Mutating a nanobody against a Dietzia oxidoreductase

The target was an LLM class flavin-dependent oxidoreductase from an unclassified Dietzia.

Target sequence: TEAPTARIDKPQVMAGINVIVADTDEEAQREFTTLQQMFLDLRAGRRRKIQPPVDPAQFAGSSPGMLEISAVGSPETVKAQLDEFVERTGADELITVTYAFDPAVRNRSIELLAELWF

Starting nanobody, numbered sequentially rather than by an antibody scheme: QVQLQESGGGLVQAGGSLRLSCAASGNIDDIIAMGWYRQAPGKERELVASISIRGKTEYADSVKGRFTISRDNAKNTVYLQMNSLKPEDTAVYYCAALDARSPPNRLGRRGMFNYWGQGTQVTVSS

Predicted complex (target, then binder):
Amino acid sequence: TEAPTARIDKPQVMAGINVIVADTDEEAQREFTTLQQMFLDLRAGRRRKIQPPVDPAQFAGSSPGMLEISAVGSPETVKAQLDEFVERTGADELITVTYAFDPAVRNRSIELLAELWF
Amino acid sequence: QVQLQESGGGLVQAGGSLRLSCAASGNIDDIIAMGWYRQAPGKERELVASISIRGKTEYADSVKGRFTISRDNAKNTVYLQMNSLKPEDTAVYYCAALDARSPPNRLGRRGMFNYWGQGTQVTVSS
């Protein structure tokens, strides 16, 4: 069909967020380090291929960057983080991006995100 | 790319039943969820039922107990069994699918579905 979406009576608010969902919070934090490394490389003017995960302790006390908003954790943790984000932003829809070194991890994160959002 | 073909719509009297089918074809190995949405004239499209690859089902409150979503993996087909139909079930019903390899970049009331069928009309007369 040409127009599967109904017209909305009030403005549509969309907000962006990085998402990594894994079976546990610990696993998700480890996978998140790929994005954290990318931001450090960007700040340093370093150009590298996407990097594998590292020990999250390397980023203790640092932020993922002021331009990045992220939800990271088990399905339960991420659901709570997304609910808070929606409340804070007033978003009607979220635009999500998943950065993961291993495509299988990326696909698993997307599967878990879809399940938690149903 | 995924193509979705709905069938099974039509005219039925209140209290009757219909079974909608949605056959998926194309690059379907990475479909991780499918669902049915409906849209009545002048109303917003709404989720009716969904089923994930892991078997988790969701239903709109208005159809719980009357509608059943199921999946036949061998045929790559999803069904919506609609029983005890009411005039308010009249709508165009759309099949939808989520492909794990296509980046899902929008989460909203319509979930993460990124492929849609053309729709099939269901009309329930009183």

Every structure and effect on binding below came from a structure prediction model, so each is a presumably sensible guess and not a measurement.

(1) G111L, in the nanobody's CDR3, ranked lower than its parent, the starting design. Gly111 had only grazed target Trp117, yet with leucine there the nanobody could not be placed reliably. The loop may have needed glycine's small size or backbone freedom.

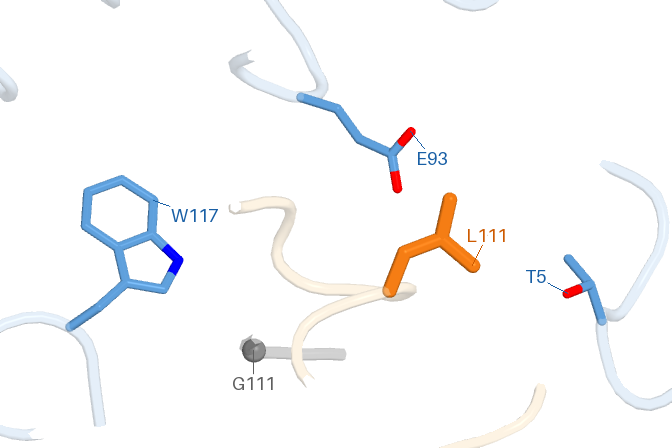
G111L laid onto the parent's pose, with the old side chain gray, the new one orange, and target Thr5, Glu93 and Trp117 blue. Each close-up shows one of several predicted models, with close polar atoms joined by dashes; the text goes by what most predictions agree on, which may be fewer bonds.

(2) The CDR3 mutation M112W also ranked lower. Met112 had rested against Leu113 and Ala114 on a target helix, whereas the mutant had no dependable binding position. A rigid indole was probably too bulky for a surface that flexible methionine could follow.

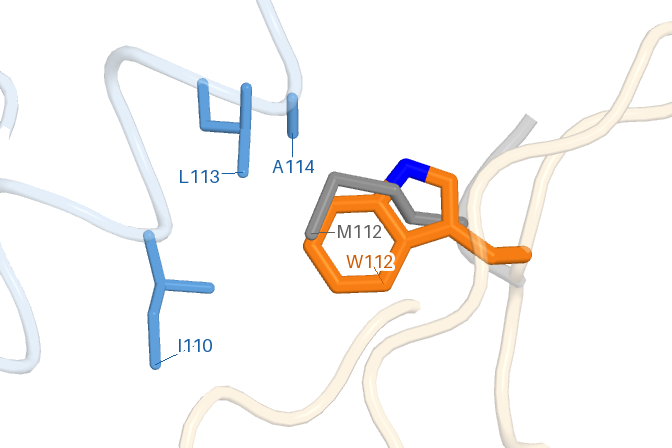
M112W beside target Ile110, Leu113 and Ala114.

(3) With N105H in CDR3, the design ranked far higher and became the parent. Histidine kept asparagine's backbone pairing with Thr96 on a target strand, added further hydrogen bonding to that residue, and reached target Ile110. Its flat ring may have fitted well between strand and helix. Elsewhere, binder Asp30 gained a hydrogen bond to target Asn107, and binder Leu98 met target Ile110. Against these gains, binder Arg101 approached the like-charged target Arg106, and the binder's own Arg106 lost its contact with target Met14 and its salt bridge to Glu93.

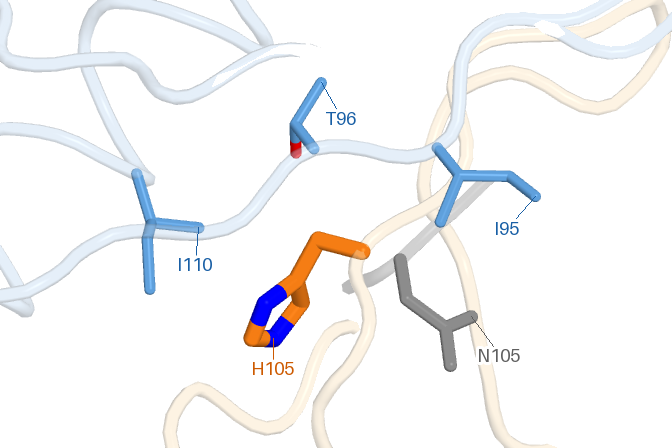
N105H with target Ile95, Thr96 and Ile110.

(4) R109K, in CDR3, ranked about level with the parent and was not kept. Neither arginine nor lysine touched the target steadily, so exchanging these positive residues apparently mattered little, although binder Lys56 lost contact with target Glu115.

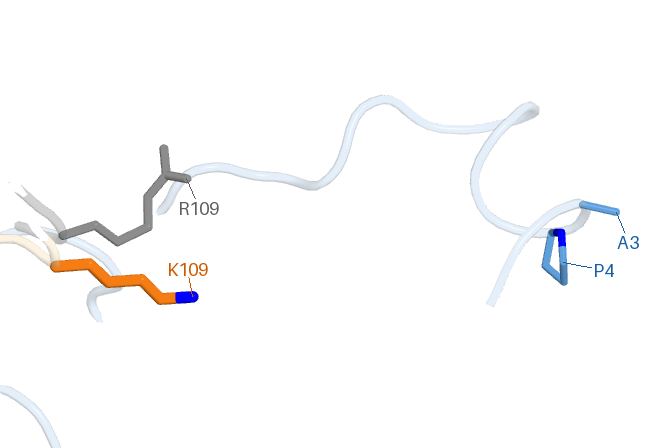
R109K with target Ala3 and Pro4.

(5) The CDR3 mutant L107N ranked far lower. Leu107 had paired its backbone with target Leu94 and nestled among target Leu94, Thr96, Leu113 and Trp117. With asparagine, no trustworthy complex emerged. A polar amide was presumably a poor match for this largely hydrophobic pocket, despite being close to leucine in size.

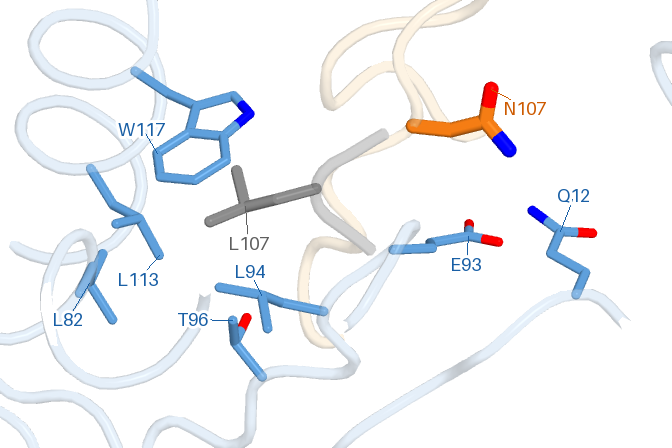
L107N laid onto the parent's pose, among target residues including Leu94, Thr96, Leu113 and Trp117.

(6) R101W, also in CDR3, ranked lower. It removed the like-charge pairing with target Arg106, but tryptophan hardly touched that residue. Binder Ala100 gained a backbone hydrogen bond to target Arg106, while binder Asp30 lost its hydrogen bond to target Asn107, and binder Lys56 and Leu98 lost their packing against target Glu115 and Ile110. Those losses may have outweighed any relief of repulsion.

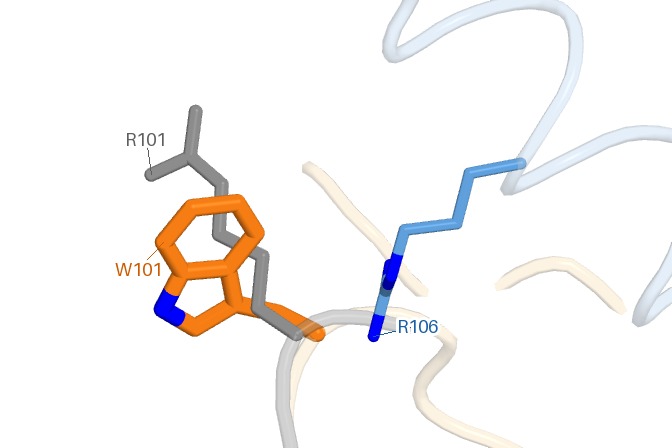
R101W next to target Arg106.

(7) H105Q put glutamine in place of the new CDR3 histidine and ranked far lower. Glutamine made the same kinds of contact with target Thr96 and Ile110, and binder Arg106 even recovered its contact with target Met14 and its salt bridge to Glu93. Binder Lys56 left target Glu115, but that had also happened harmlessly in mutant 4. The contacts did not explain the drop, though the shape of the histidine ring may have mattered.

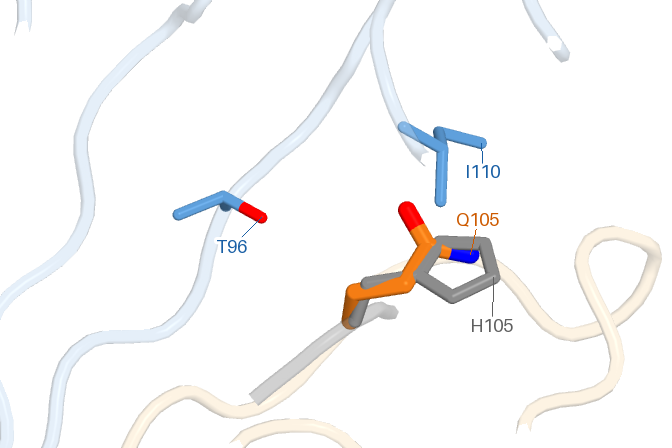
H105Q with target Thr96 and Ile110.

(8) G108T in CDR3 ranked higher and joined N105H in the parent. Where glycine had only brushed target Glu93 and Trp117, threonine lay against Glu93 and made a backbone hydrogen bond to Trp117. Binder Arg106 exchanged simple packing against target Glu93 for a salt bridge, while binder Lys56 lost target Glu115. A small side chain here plausibly helped seat the loop beside the pocket.

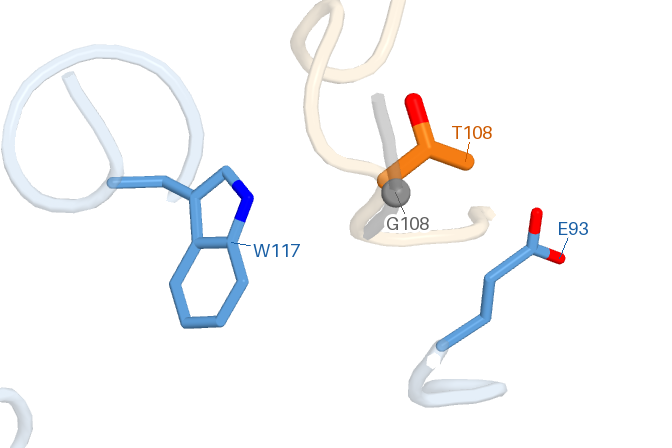
G108T with target Glu93 and Trp117.

(9) L107N, repeated on this new parent, again ranked far lower. This time the backbone pairing with target Leu94 survived, but the packing against target Leu94, Thr96, Leu113 and Trp117 vanished. That pointed to the hydrophobic side chain as the main source of leucine's value.

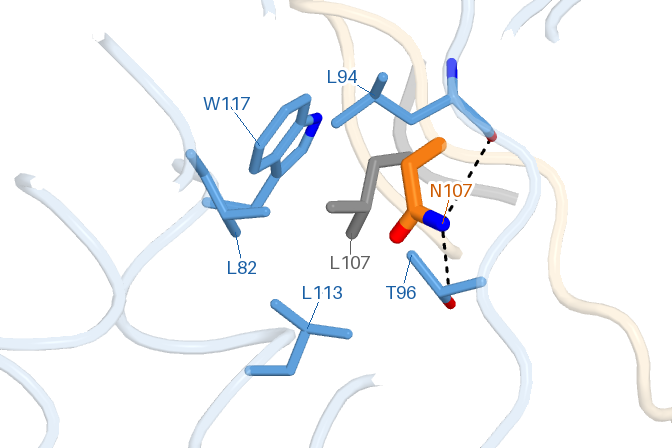
L107N among target Leu82, Leu94, Thr96, Leu113 and Trp117.

(10) L98F, near the start of CDR3, ranked far lower. Leucine had touched target Ile110, and phenylalanine reached Ala114 as well, but the nanobody shifted on the target. Binder Arg54 gained a salt bridge to target Glu115. Binder Asp30, however, lost its bonds to target Arg106 and Asn107, and binder Ile32 also left Asn107. The larger ring seemed to win local contact by displacing CDR1.

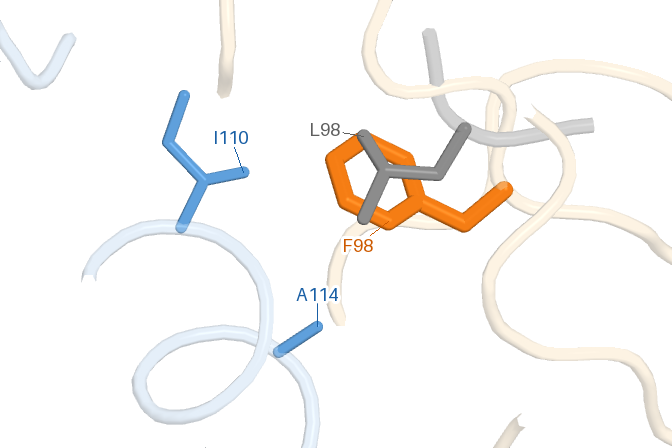
L98F beside target Ile110 and Ala114.

(11) G111A added a methyl group to CDR3, and the mutant ranked far lower. Glycine had lightly touched target Trp117 and Phe118, and alanine brushed only Trp117, too small a difference to explain the result. Together with G111L, it suggested that the loop needed a backbone conformation that glycine adopts most easily.

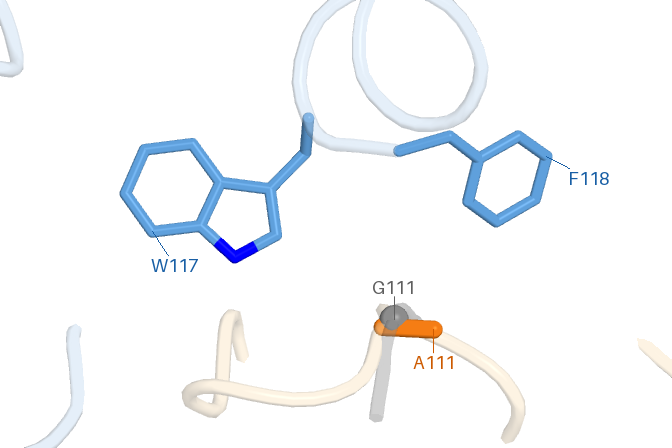
G111A with target Trp117 and Phe118.

(12) The CDR3 mutation T108H ranked lower than the parent. Histidine preserved threonine's contact with target Glu93 and the backbone hydrogen bond to Trp117, and binder Arg106 gained packing against target Glu93 and Ile95. The contacts offered no reason for the decline. Compact threonine may simply have fitted better.

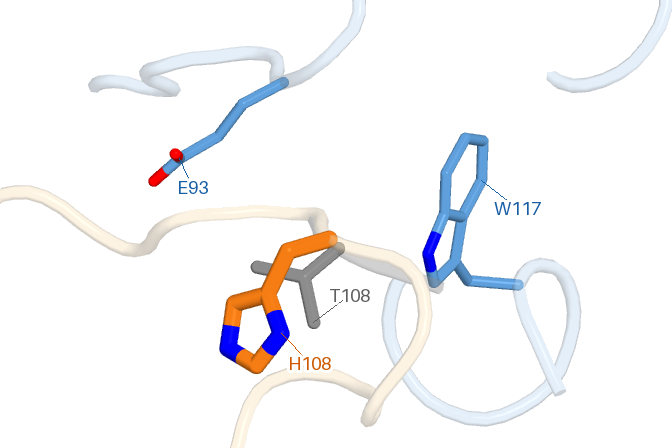
T108H with target Glu93 and Trp117.

(13) R101L in CDR3 left the ranking essentially unchanged, so arginine stayed. Arg101 had lain against target Arg106 despite their like charges, whereas leucine scarcely reached it. Binder Asp30 lost its salt bridge to that arginine, and binder Ile32 lost contact with target Asn107. As with tryptophan, removing the repulsion appeared to carry a cost nearby.

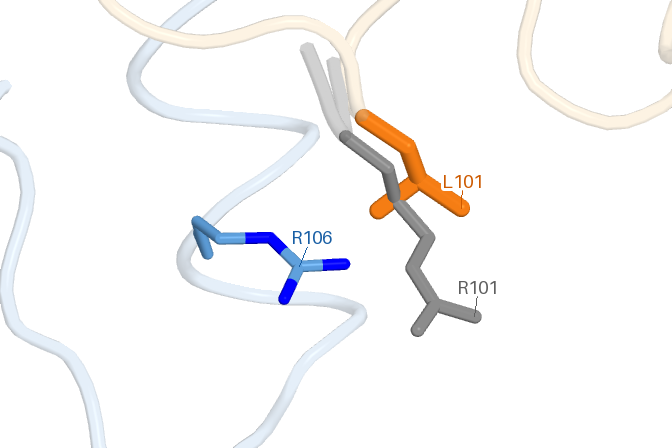
R101L next to target Arg106.

(14) With L107S in CDR3, the design ranked far lower. Serine lost both the pocket contacts and the backbone pairing with target Leu94, and merely skimmed target Glu93. The nanobody moved, breaking the salt bridge of binder Asp30 and the contacts of binder Ile32 and Leu98 with target Asn107 and Ile110. Leu107 thus appeared to anchor the wider interface.

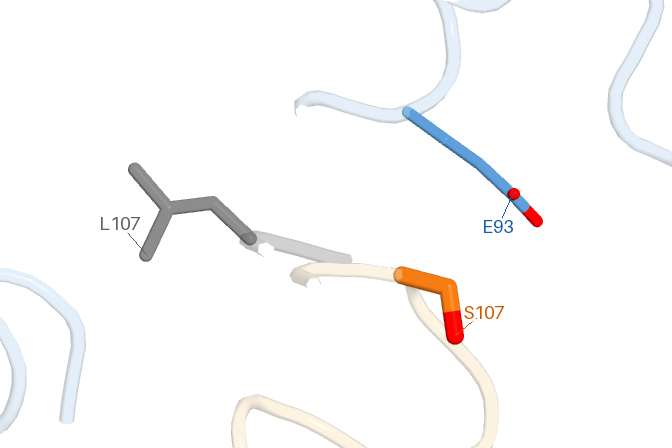
L107S near target Glu93, with the parent laid onto the mutant's pose.

(15) L107V ranked about the same as the parent and was not carried forward. Valine retained the backbone pairing with target Leu94 and still touched Leu94, Leu113 and Trp117, though not Thr96. Binder Leu47 lost contact with target Phe118, and binder Thr108 its hydrogen bond to target Trp117. Set beside asparagine and serine, valine suggested that hydrophobic character mattered more here than exact length.

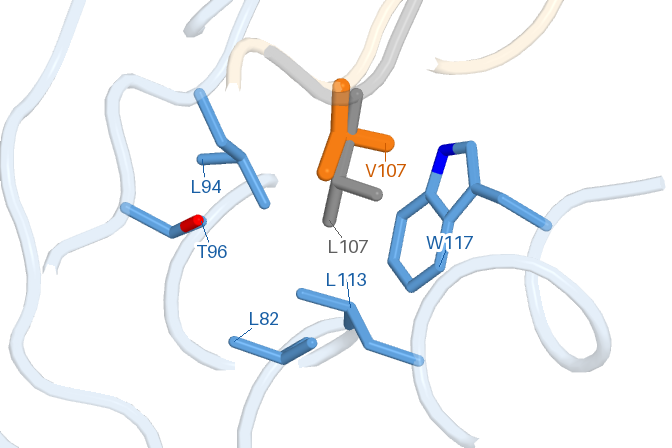
L107V among target Leu82, Leu94, Thr96, Leu113 and Trp117.

(16) The CDR3 mutant P104E ranked higher and became the parent. Glutamate lay against target Ile95 as proline had, with no salt bridge of its own. The gains were nearby: binder Pro103 paired its backbone with target Thr98, and binder Ala100 made a backbone hydrogen bond to target Arg106 and touched Ile110. The like-charge encounter between binder Arg101 and target Arg106 disappeared, as did the contact of binder Leu47 with target Phe118. Removing proline's constraint may have let the loop follow the target strand further.

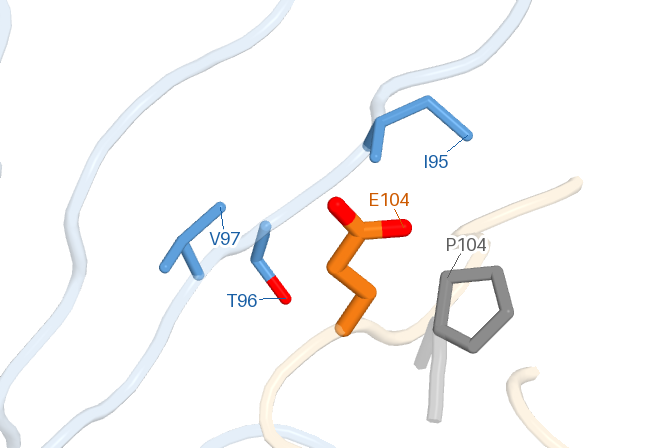
P104E alongside target Ile95, Thr96 and Val97.

(17) D30V, in CDR1, ranked lower. Aspartate had formed a salt bridge with target Arg106 and a hydrogen bond with target Asn107, while valine made only glancing contact with either. This polar end of the helix seemed to favor a carboxylate over a hydrocarbon.

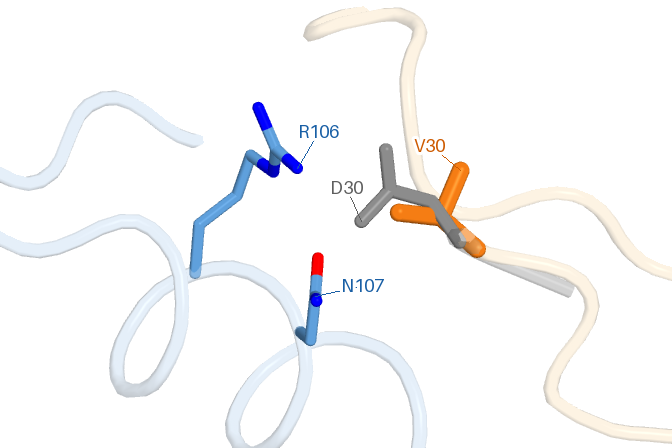
D30V with target Arg106 and Asn107.

The best design overall was P104E/N105H/G108T, which ranked far higher than the start and had a confidently predicted interface.

Final sequence: QVQLQESGGGLVQAGGSLRLSCAASGNIDDIIAMGWYRQAPGKERELVASISIRGKTEYADSVKGRFTISRDNAKNTVYLQMNSLKPEDTAVYYCAALDARSPEHRLTRRGMFNYWGQGTQVTVSS

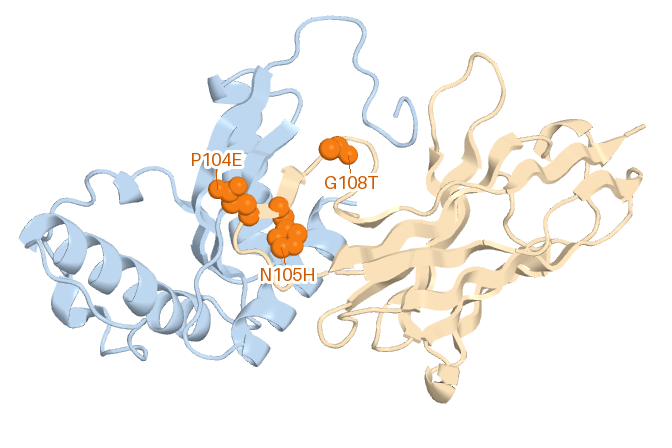
The whole final complex, with the target pale blue, the nanobody pale orange and the P104E/N105H/G108T side chains as orange spheres.

For this target, the predictions favored a CDR3 that paired its backbone with target Leu94, Thr96 and Thr98 while covering the neighboring helix. On the binder, that meant an aliphatic leucine or valine at 107 for the pocket, histidine at 105 against target Ile110, compact threonine at 108 beside target Glu93, and glutamate over proline at 104. Binder Leu98 and Met112 covered the helix's hydrophobic face. Binder Asp30 and Arg54 met opposite charges on target Arg106 and Glu111, although Arg54 was never varied.

The predictions disfavored polar residues at binder position 107, larger aromatic residues at 98, 101, 108 and 112, and the replacements tried for Gly111 and Asp30. Extra local contact, or the removal of an apparent repulsion, did not reliably improve predicted binding when contacts elsewhere were lost.